# A nanobody against a bacterial HEPN domain

The starting design was a 125-residue nanobody that lay across the helices and a short strand of a bacterial HEPN domain-containing protein. Every structure and binding outcome described here was computed, not measured.

Target sequence: MKSETKIWLDYAEENLKSSKILLDNKLYNPSLQNTQQSVEKALKAIVVEYGINLKRTHDILELKYLLQRKDIIVNISDDECDLLNAIYLPSKYPMLGNHL

Starting nanobody: DVQLVESGGGLVNPGGSLRLSCAASGRTISDYAVGWFRQAPGKEREFVVAIAAFGLTVDAVSLEGRFTISRDNAKNTVYLQINSLRPEDTAVYYCASSGGPYAGLFVPTDNYDYWGQGTLVTVSS

Co-folded model of the target and the binder:
Amino acid sequence: MKSETKIWLDYAEENLKSSKILLDNKLYNPSLQNTQQSVEKALKAIVVEYGINLKRTHDILELKYLLQRKDIIVNISDDECDLLNAIYLPSKYPMLGNHL
Amino acid sequence: DVQLVESGGGLVNPGGSLRLSCAASGRTISDYAVGWFRQAPGKEREFVVAIAAFGLTVDAVSLEGRFTISRDNAKNTVYLQINSLRPEDTAVYYCASSGGPYAGLFVPTDNYDYWGQGTLVTVSS
Repeated sequence: MKSETKIWLDYAEENLKSSKILLDNKLYNPSLQNTQQSVEKALKAIVVEYGINLKRTHDILELKYLLQRKDIIVNISDDECDLLNAIYLPSKYPMLGNHL
Repeated sequence: DVQLVESGGGLVNPGGSLRLSCAASGRTISDYAVGWFRQAPGKEREFVVAIAAFGLTVDAVSLEGRFTISRDNAKNTVYLQINSLRPEDTAVYYCASSGGPYAGLFVPTDNYDYWGQGTLVTVSS
């Protein structure tokens, strides 16, 4: 495992732990934000490990198709990717989230 | 002690389906990524599919979606559903548990800490 891959995995695991703690305390929005970040970072770890050029993106669907072009199938539906992406946008840009 | 025990292997006809089980003890399997591997006679052990946190799964493109991993946390068990079985699927199937919630998404076998003894699947020709 590459050292950069381990860095991404360590961050993904921190977000996972945070998501669980926040959920246990009924802090649903921060829990969802940490869930999205955990998945994004786990996908970026795979991208880095296989030598794929890492994009500066928060788009889960883009990461999924990047990996698919390298014969790695990530089993997240397009609708689930869109849901995770929607979690990211409101949390980063609260004014946009007011339309949801 | 962590133990992984595969079961459900056997002889099946081409086009058939089979479900393998990997019962874990000594570890809460939902906290770790779990992978399925297979080894055909005279070949190297190869990655099949893995499941990680949030139910995230990754599989090998060459398997054409015929292999589905799932997890039952109440039973501390991981399953491999194999559909549309082919003679080339004949192999010993192993489950393995990684050291973390995502680390088992990577193909190299050295990312896995614990291995089962395997269960034989034979697809008749």

Numbering runs sequentially along each chain, without an antibody scheme. The binder's CDR2 followed the target's strand, forming backbone hydrogen bonds with target Ile73 and Asn75, while CDR3 rested on the helices. Each variant carried substitutions in the binder and was compared with the parent sequence, the best design up to that point.

## The helical face

The first variant combined Phe54Glu, Leu105Tyr and Phe106Met. Phe54 had touched target Leu16, Thr35, Ser38 and Val39; Leu105 had met target Ile46; and Phe106 had spanned target Thr5, Leu9, Ala45, Ile46 and Glu49. The modelled interaction became far weaker, with no reliable placement of the binder. Burying a charge at 54 was a plausible cost, though it was not tested alone.

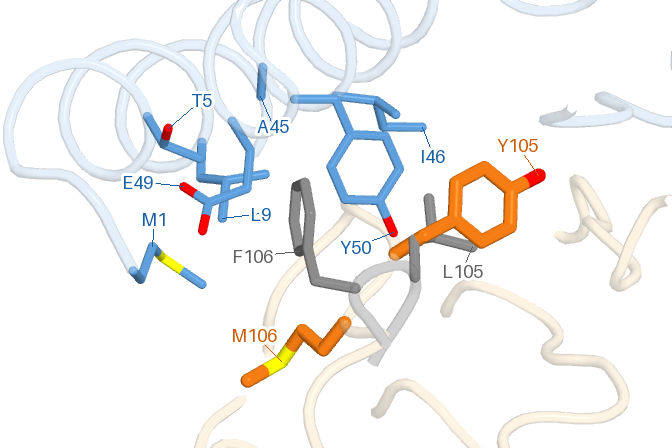
Phe106Met and Leu105Tyr are laid onto the parent's pose near target Leu9, Ile46 and Glu49, with old side chains gray, new ones orange and target residues blue. In every panel, a dashed line is a polar contact in that particular model; the text counts only contacts that most of the models share.

Asp31Gly, Asp59Thr and Tyr102Gln came next. Asp31 had formed a salt bridge with target Lys20, and Asp59 a backbone hydrogen bond with target Ile73. Tyr102 had lain against target Ala12, Ser38 and Ala42, hydrogen-bonding to the serine. The set was predicted to impair binding severely, and the pose became uncertain. Losing either the ring or the charge pair could have contributed.

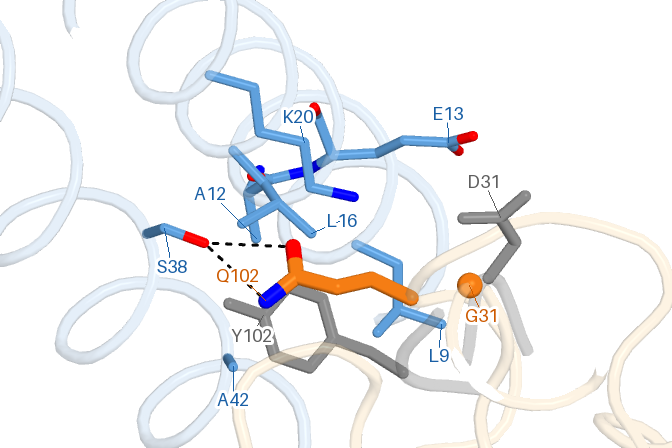
Tyr102Gln and Asp31Gly are shown with target Ala12, Lys20, Ser38 and Ala42.

## The strand and the far end of CDR3

Val58Ile was paired with Asn111Asp. Val58 had rested on target Val74, while Asn111 only grazed target Met1. The modelled interaction weakened. Ile58 reached target Ile46 as well as Val74, and binder Tyr102 gained target Leu9, but Asp111 kept no lasting contact. These contacts did not explain the decline.

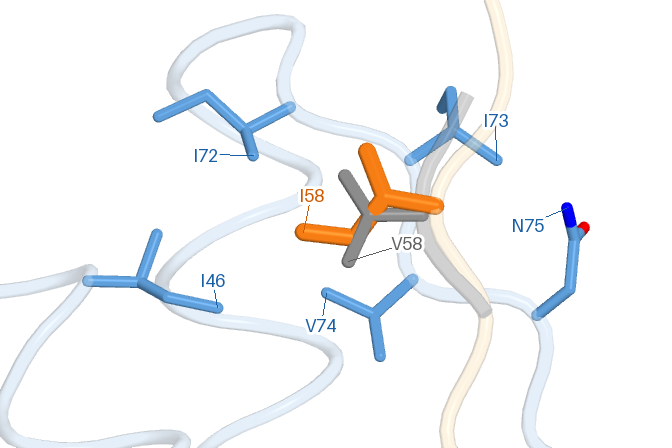
Val58Ile is shown with target Ile46 and the Ile72–Asn75 segment.

Val107Pro replaced a residue that had brushed target Tyr50. Predicted binding was essentially unchanged, and the parent sequence stayed. Proline sat more fully against the tyrosine, evidently without enough benefit to matter.

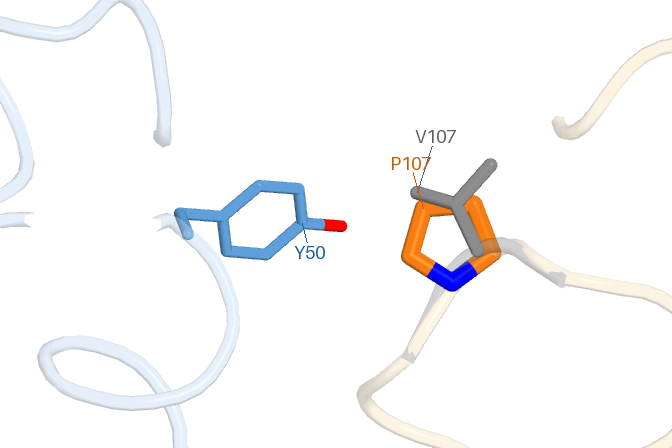
Val107Pro is shown beside target Tyr50.

Phe106Ile exchanged the ring that lay over target Thr5, Leu9, Ala45, Ile46 and Glu49. The modelled interaction grew stronger, and this variant became the parent sequence. Ile106 kept target Thr5, Ile46 and Glu49, gave up Leu9 and Ala45, and gained Met1; binder Phe54 lost target Ser38. A branched aliphatic side chain probably fitted this patch more comfortably than a flat ring.

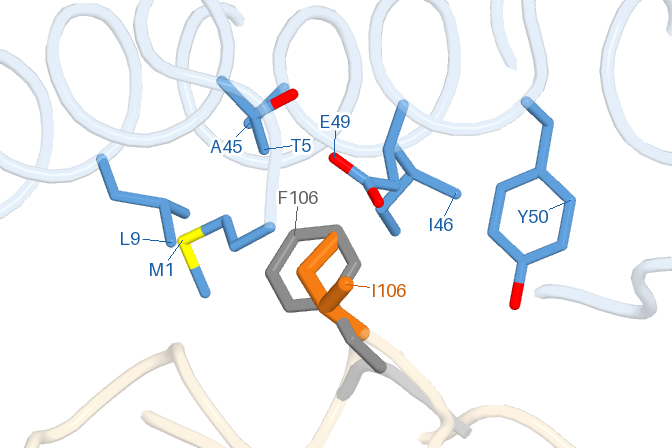
Phe106Ile is shown among target Met1, Thr5, Leu9, Ile46 and Glu49.

## CDR2 and the neighbouring helices

Leu56Phe, Thr57Ile and Asp59Asn were introduced together. Leu56 had touched target Leu43, Val74 and Ile76. Thr57 and Asp59 had both hydrogen-bonded to target Asn75, and Asp59 also to the backbone of target Ile73. The combination was predicted to impair binding. Phe56 added target Val39 and Ala42, but the hydrogen bonds at 57 and 59 vanished, and binder Ala53 left target Leu16. Extra nonpolar contact apparently could not replace the strand pairing.

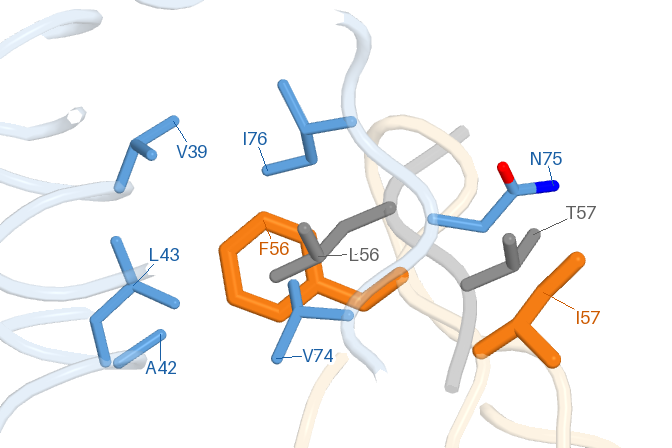
Leu56Phe and Thr57Ile are shown with target Val39, Leu43, Val74, Asn75 and Ile76.

Thr57Val and Pro101Lys altered the threonine bonded to target Asn75 and a proline resting on target Glu13 and Leu16. Predicted binding fell sharply. Val57 retained only the backbone hydrogen bond, and Lys101 traded the proline's contacts for a salt bridge with target Asp10. Binder Tyr102 gained target Leu9, but Leu105 lost target Ile46 and Ile106 lost target Thr5, suggesting that CDR3 had shifted.

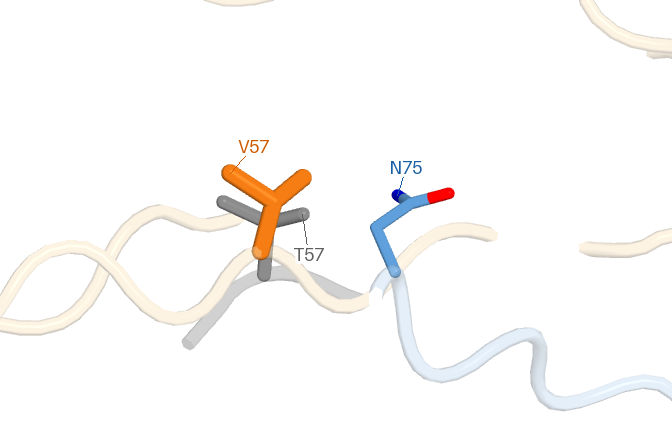
Thr57Val is shown beside target Asn75.

Asp31Tyr and Tyr102Arg replaced the partner of target Lys20 and the ring over target Ala12, Ser38 and Ala42. The modelled interaction was much weaker, and no dependable pose emerged. Arginine probably suited the alanine-lined site poorly, although the change at 31 may have shared the blame.

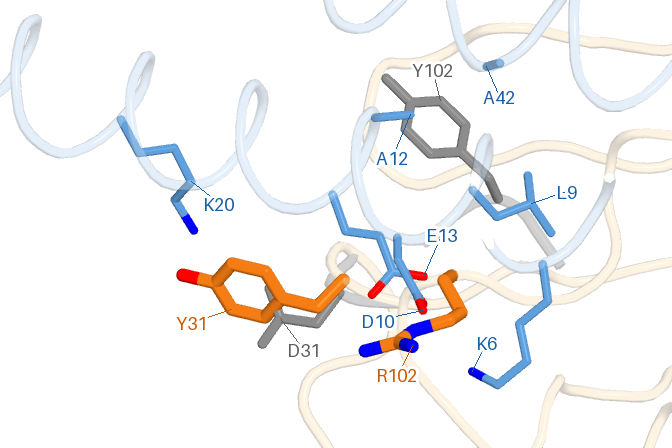
Tyr102Arg and Asp31Tyr are laid onto the parent's pose near target Ala12, Glu13, Lys20 and Ala42.

Val58Met changed a residue that now only skimmed target Ile46 and Ile72 through Asn75. Predicted binding held about level, so the substitution was not kept. Met58 settled against target Ile72 and binder Phe54 regained target Ser38, while Leu56 lost target Leu43. The gains and the loss may have cancelled.

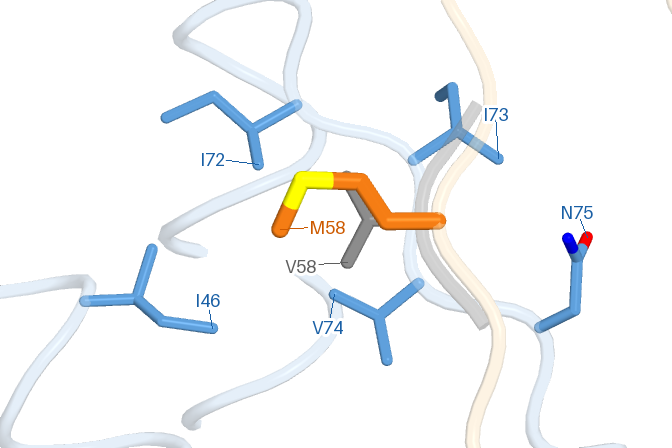
Val58Met is shown with target Ile46, Ile72 and Val74.

Leu56Ala, Thr57Tyr and Val58Leu rewrote the stretch that had met target Leu43, Val74 and Ile76, bonded to Asn75 and skimmed the strand. The modelled interaction weakened greatly, leaving the binder's position unresolved. Shortening the leucine and displacing the threonine's hydroxyl were both plausible causes.

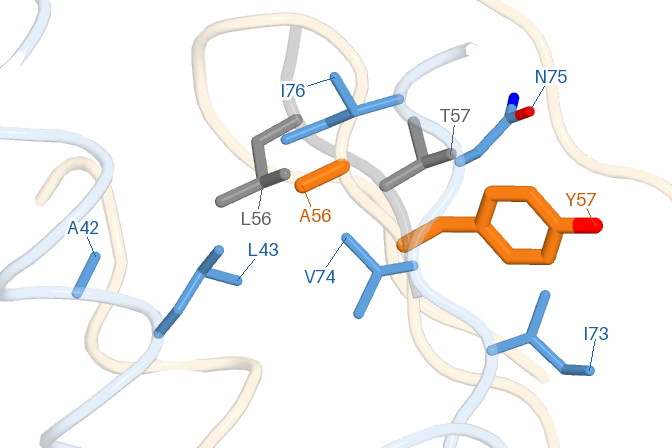
Leu56Ala and Thr57Tyr are shown with target Leu43, Val74, Asn75 and Ile76.

Another variant joined Val58Trp, Gly100Tyr and Ile106Val. Val58 had lightly touched the target's strand and Gly100 its Glu13, while Ile106 had covered target Met1, Thr5, Ile46 and Glu49. A large loss of binding was predicted, without a trustworthy pose. The bulky new rings may have crowded the interface.

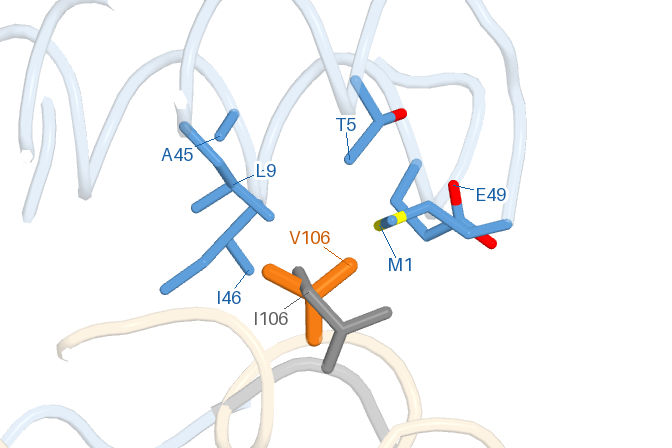
Ile106Val is shown among target Met1, Thr5, Ile46 and Glu49.

## The hydrophobic side chains of CDR2

Phe54Trp enlarged the ring lying against target Leu16, Thr35 and Val39. This was predicted to impair binding. Tryptophan touched the same residues, so the contacts gave no explanation; the larger ring may have fitted less well.

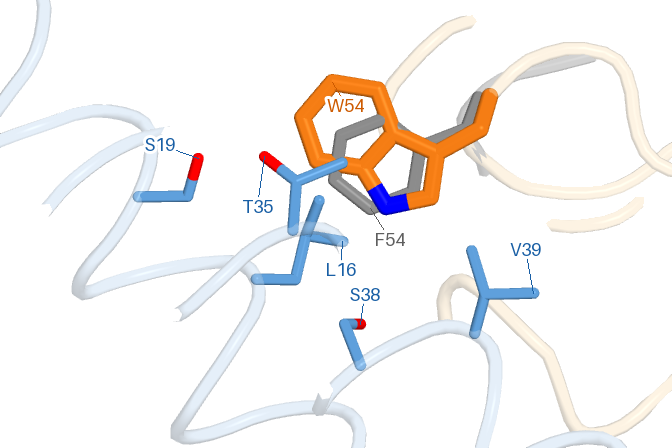
Phe54Trp is shown with target Leu16, Thr35 and Val39.

Leu56Thr replaced the side chain nestled among target Leu43, Val74 and Ile76. The modelled interaction became far weaker and the placement unreliable. Because this substitution stood alone, it showed that position 56 mattered: a short, polar residue probably could not cover that nonpolar patch.

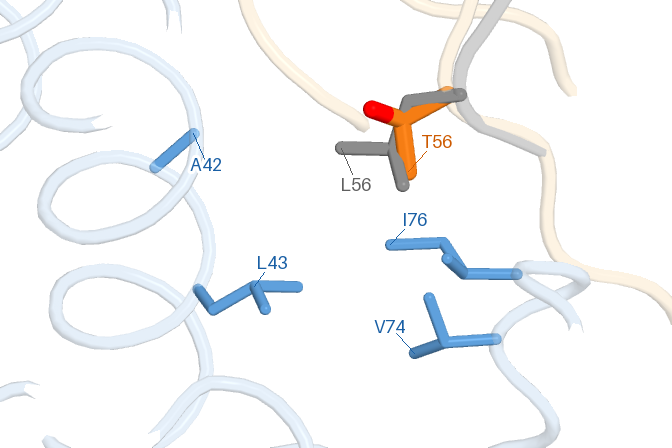
Leu56Thr is laid onto the parent's pose beside target Leu43, Val74 and Ile76.

Leu56Phe returned with Pro101Val and Asn111Tyr. The old residues had touched, respectively, the target's Leu43 patch, its Glu13 and Leu16, and, faintly, its Met1. Predicted binding dropped steeply. Phe56 retained only target Ile76, and binder Ala53 again lost target Leu16. Val101 touched target Leu16 and made a backbone hydrogen bond to Glu13, Tyr111 met target Met1, and Thr57 gained a bond to target Asn75. The recurring loss at Ala53 suggested that Phe56 displaced CDR2, though it was never isolated.

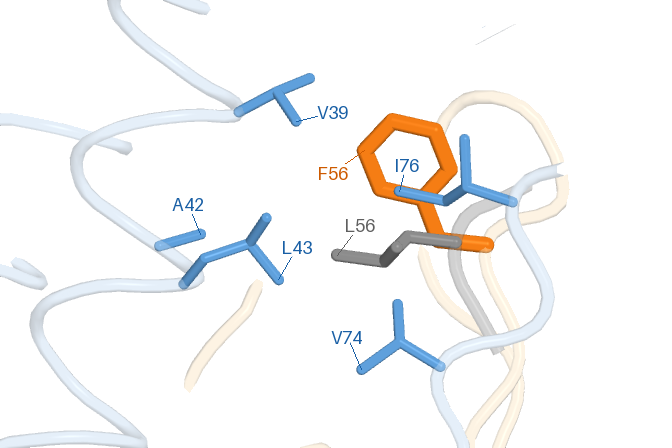
Leu56Phe is shown with target Val39, Leu43, Val74 and Ile76.

Phe54Tyr added a hydroxyl to the ring facing target Leu16, Thr35 and Val39. The modelled interaction was about as strong as before, and the parent sequence stood. Tyr54 kept those contacts, added target Ser38 and hydrogen-bonded to target Ser19, while binder Leu56 lost target Leu43. The new bond may merely have repaid the cost of removing water from the hydroxyl.

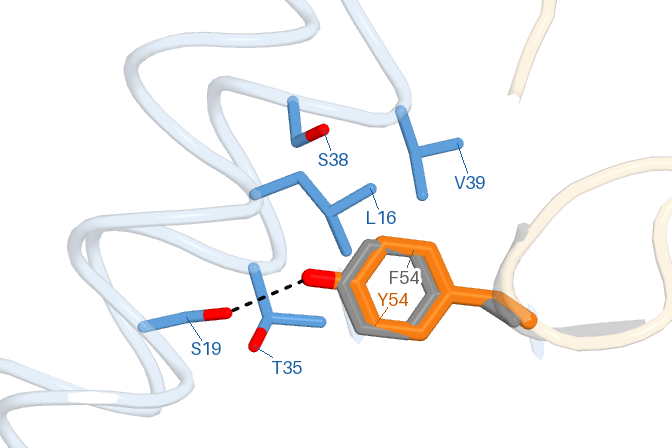
Phe54Tyr is shown with target Leu16, Ser19, Thr35, Ser38 and Val39.

## CDR3 and its surroundings

Val58Ile, Ala103Leu and Ile106Val were combined. Val58 had skimmed the target's strand, Ala103 had grazed target Leu9, and Ile106 had met target Met1, Thr5, Ile46 and Glu49. No real change in binding was predicted, and the set was not retained. Ile58 touched target Ile72 and Val74, Leu103 reached target Met1, and Val106 exchanged target Thr5 and Ile46 for Leu9. Contact seemed to have been redistributed without net benefit.

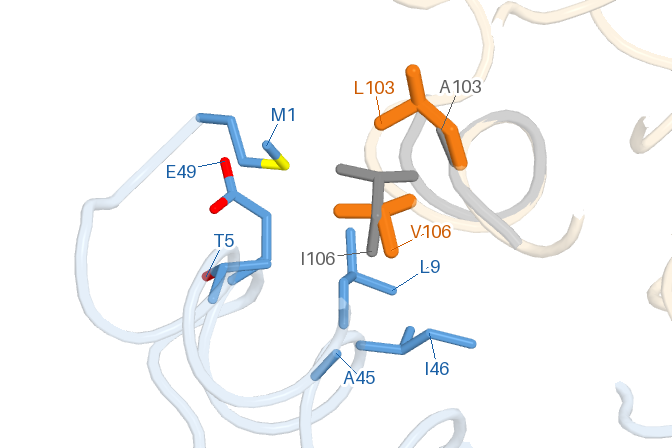
Ile106Val and Ala103Leu are shown with target Met1, Thr5, Leu9 and Glu49.

Tyr102Pro, Leu105Ile and Asn111Ser replaced the ring bonded to target Ser38, the leucine on target Ile46 and a faint contact with target Met1. The variant was predicted to impair binding heavily and had no well-defined pose. Proline was the likeliest cause, since it removes the aromatic ring and constrains the backbone.

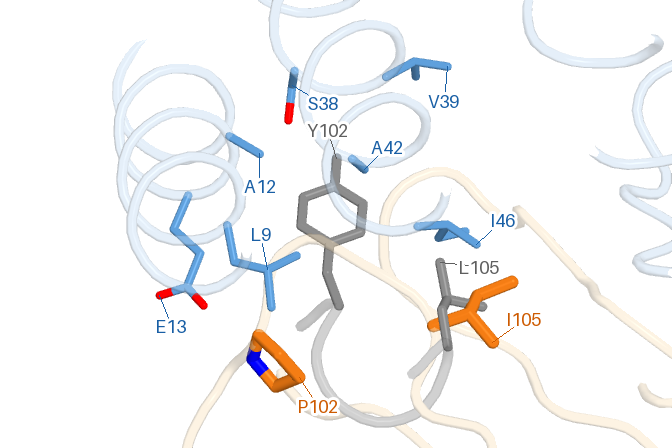
Tyr102Pro and Leu105Ile are laid onto the parent's pose near target Ala12, Ser38, Ala42 and Ile46.

Val58Ile was then coupled with Pro108Arg. Val58 had only loose contact with the target's strand, and Pro108 had no consistent partner. The modelled interaction strengthened, making this the parent sequence. Ile58 rested on target Val74, and Arg108 formed a salt bridge with target Glu49. The charge pair was a plausible contributor, since earlier variants containing Ile58 had brought no gain, but neither substitution was tested alone.

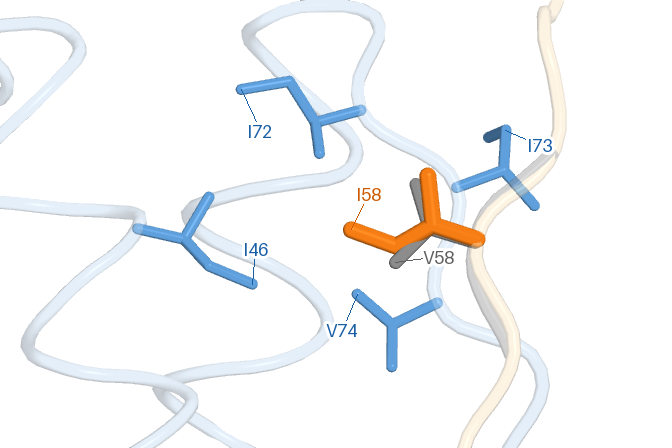
Val58Ile is shown with target Ile46, Ile72, Ile73 and Val74.

Tyr102Trp, Val107Pro and Asn111Ser followed. Tyr102 had covered target Ala12, Ser38 and Ala42, Val107 had by now made a backbone hydrogen bond to target Tyr50, and Asn111 had grazed target Met1. The set was predicted to improve binding and was kept. Trp102 preserved the tyrosine's contacts, including a hydrogen bond to target Ser38, and added Val39. Pro107 lay against target Tyr50 and Ile72, while Ser111 remained peripheral. Binder Thr57 and Val61 gained backbone hydrogen bonds with target Asn75 and Asp71, respectively, and Arg108 lay closer against target Glu49. Fuller filling by tryptophan may have helped, but the credit belonged to the combination.

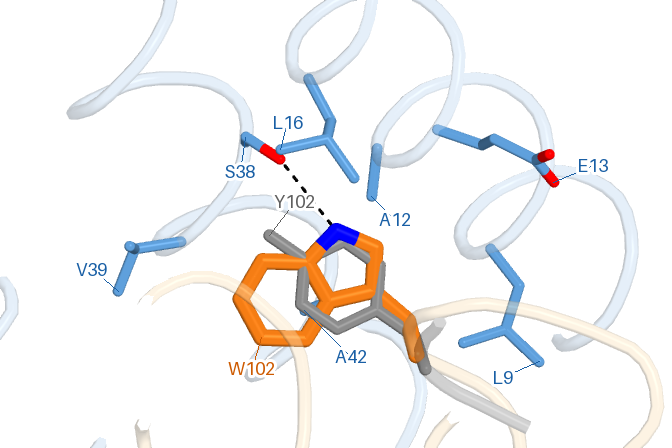
Tyr102Trp is shown with target Ala12, Ser38, Val39 and Ala42.

## The interface as a whole

That last variant was the best overall, with a confidently modelled interface and predicted binding far better than at the start. It carried Val58Ile, Tyr102Trp, Phe106Ile, Val107Pro, Pro108Arg and Asn111Ser.

Final nanobody: DVQLVESGGGLVNPGGSLRLSCAASGRTISDYAVGWFRQAPGKEREFVVAIAAFGLTIDAVSLEGRFTISRDNAKNTVYLQINSLRPEDTAVYYCASSGGPWAGLIPRTDSYDYWGQGTLVTVSS

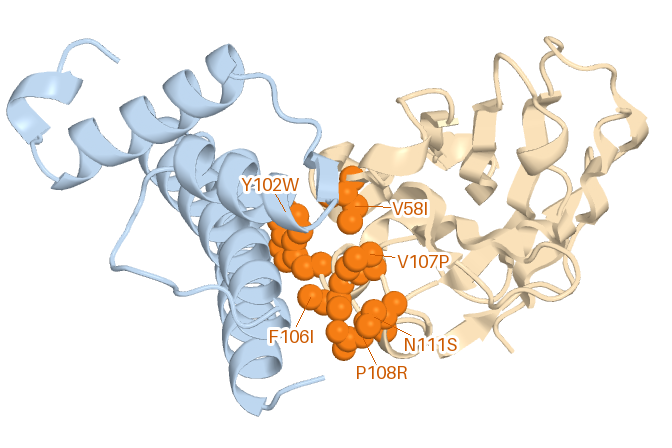
The final complex shows the target in pale blue, the binder in pale orange and side chains differing from the start as orange spheres.

The predictions favored a binder that covered the target's nonpolar helical face while pairing with its strand. In CDR2, that meant phenylalanine or tyrosine at 54 against target Leu16 and Val39, leucine at 56 near target Ile76, and a moderate hydrophobic residue at 58. Binder Thr57, Asp59 and Val61 supplied hydrogen bonds to target Asn75, Ile73 and Asp71.

In CDR3, they favored proline at 101, an aromatic hydrogen-bond donor at 102 facing target Ser38, and leucine at 105 and isoleucine at 106 over target Ile46. Proline at 107 and arginine at 108, opposite target Glu49, belonged to successful combinations. The predictions argued against tryptophan at 54 and threonine at 56 directly and, from combined variants only, against charge at 54, a non-aromatic residue at 102, and trading the strand's hydrogen bonds for bulk.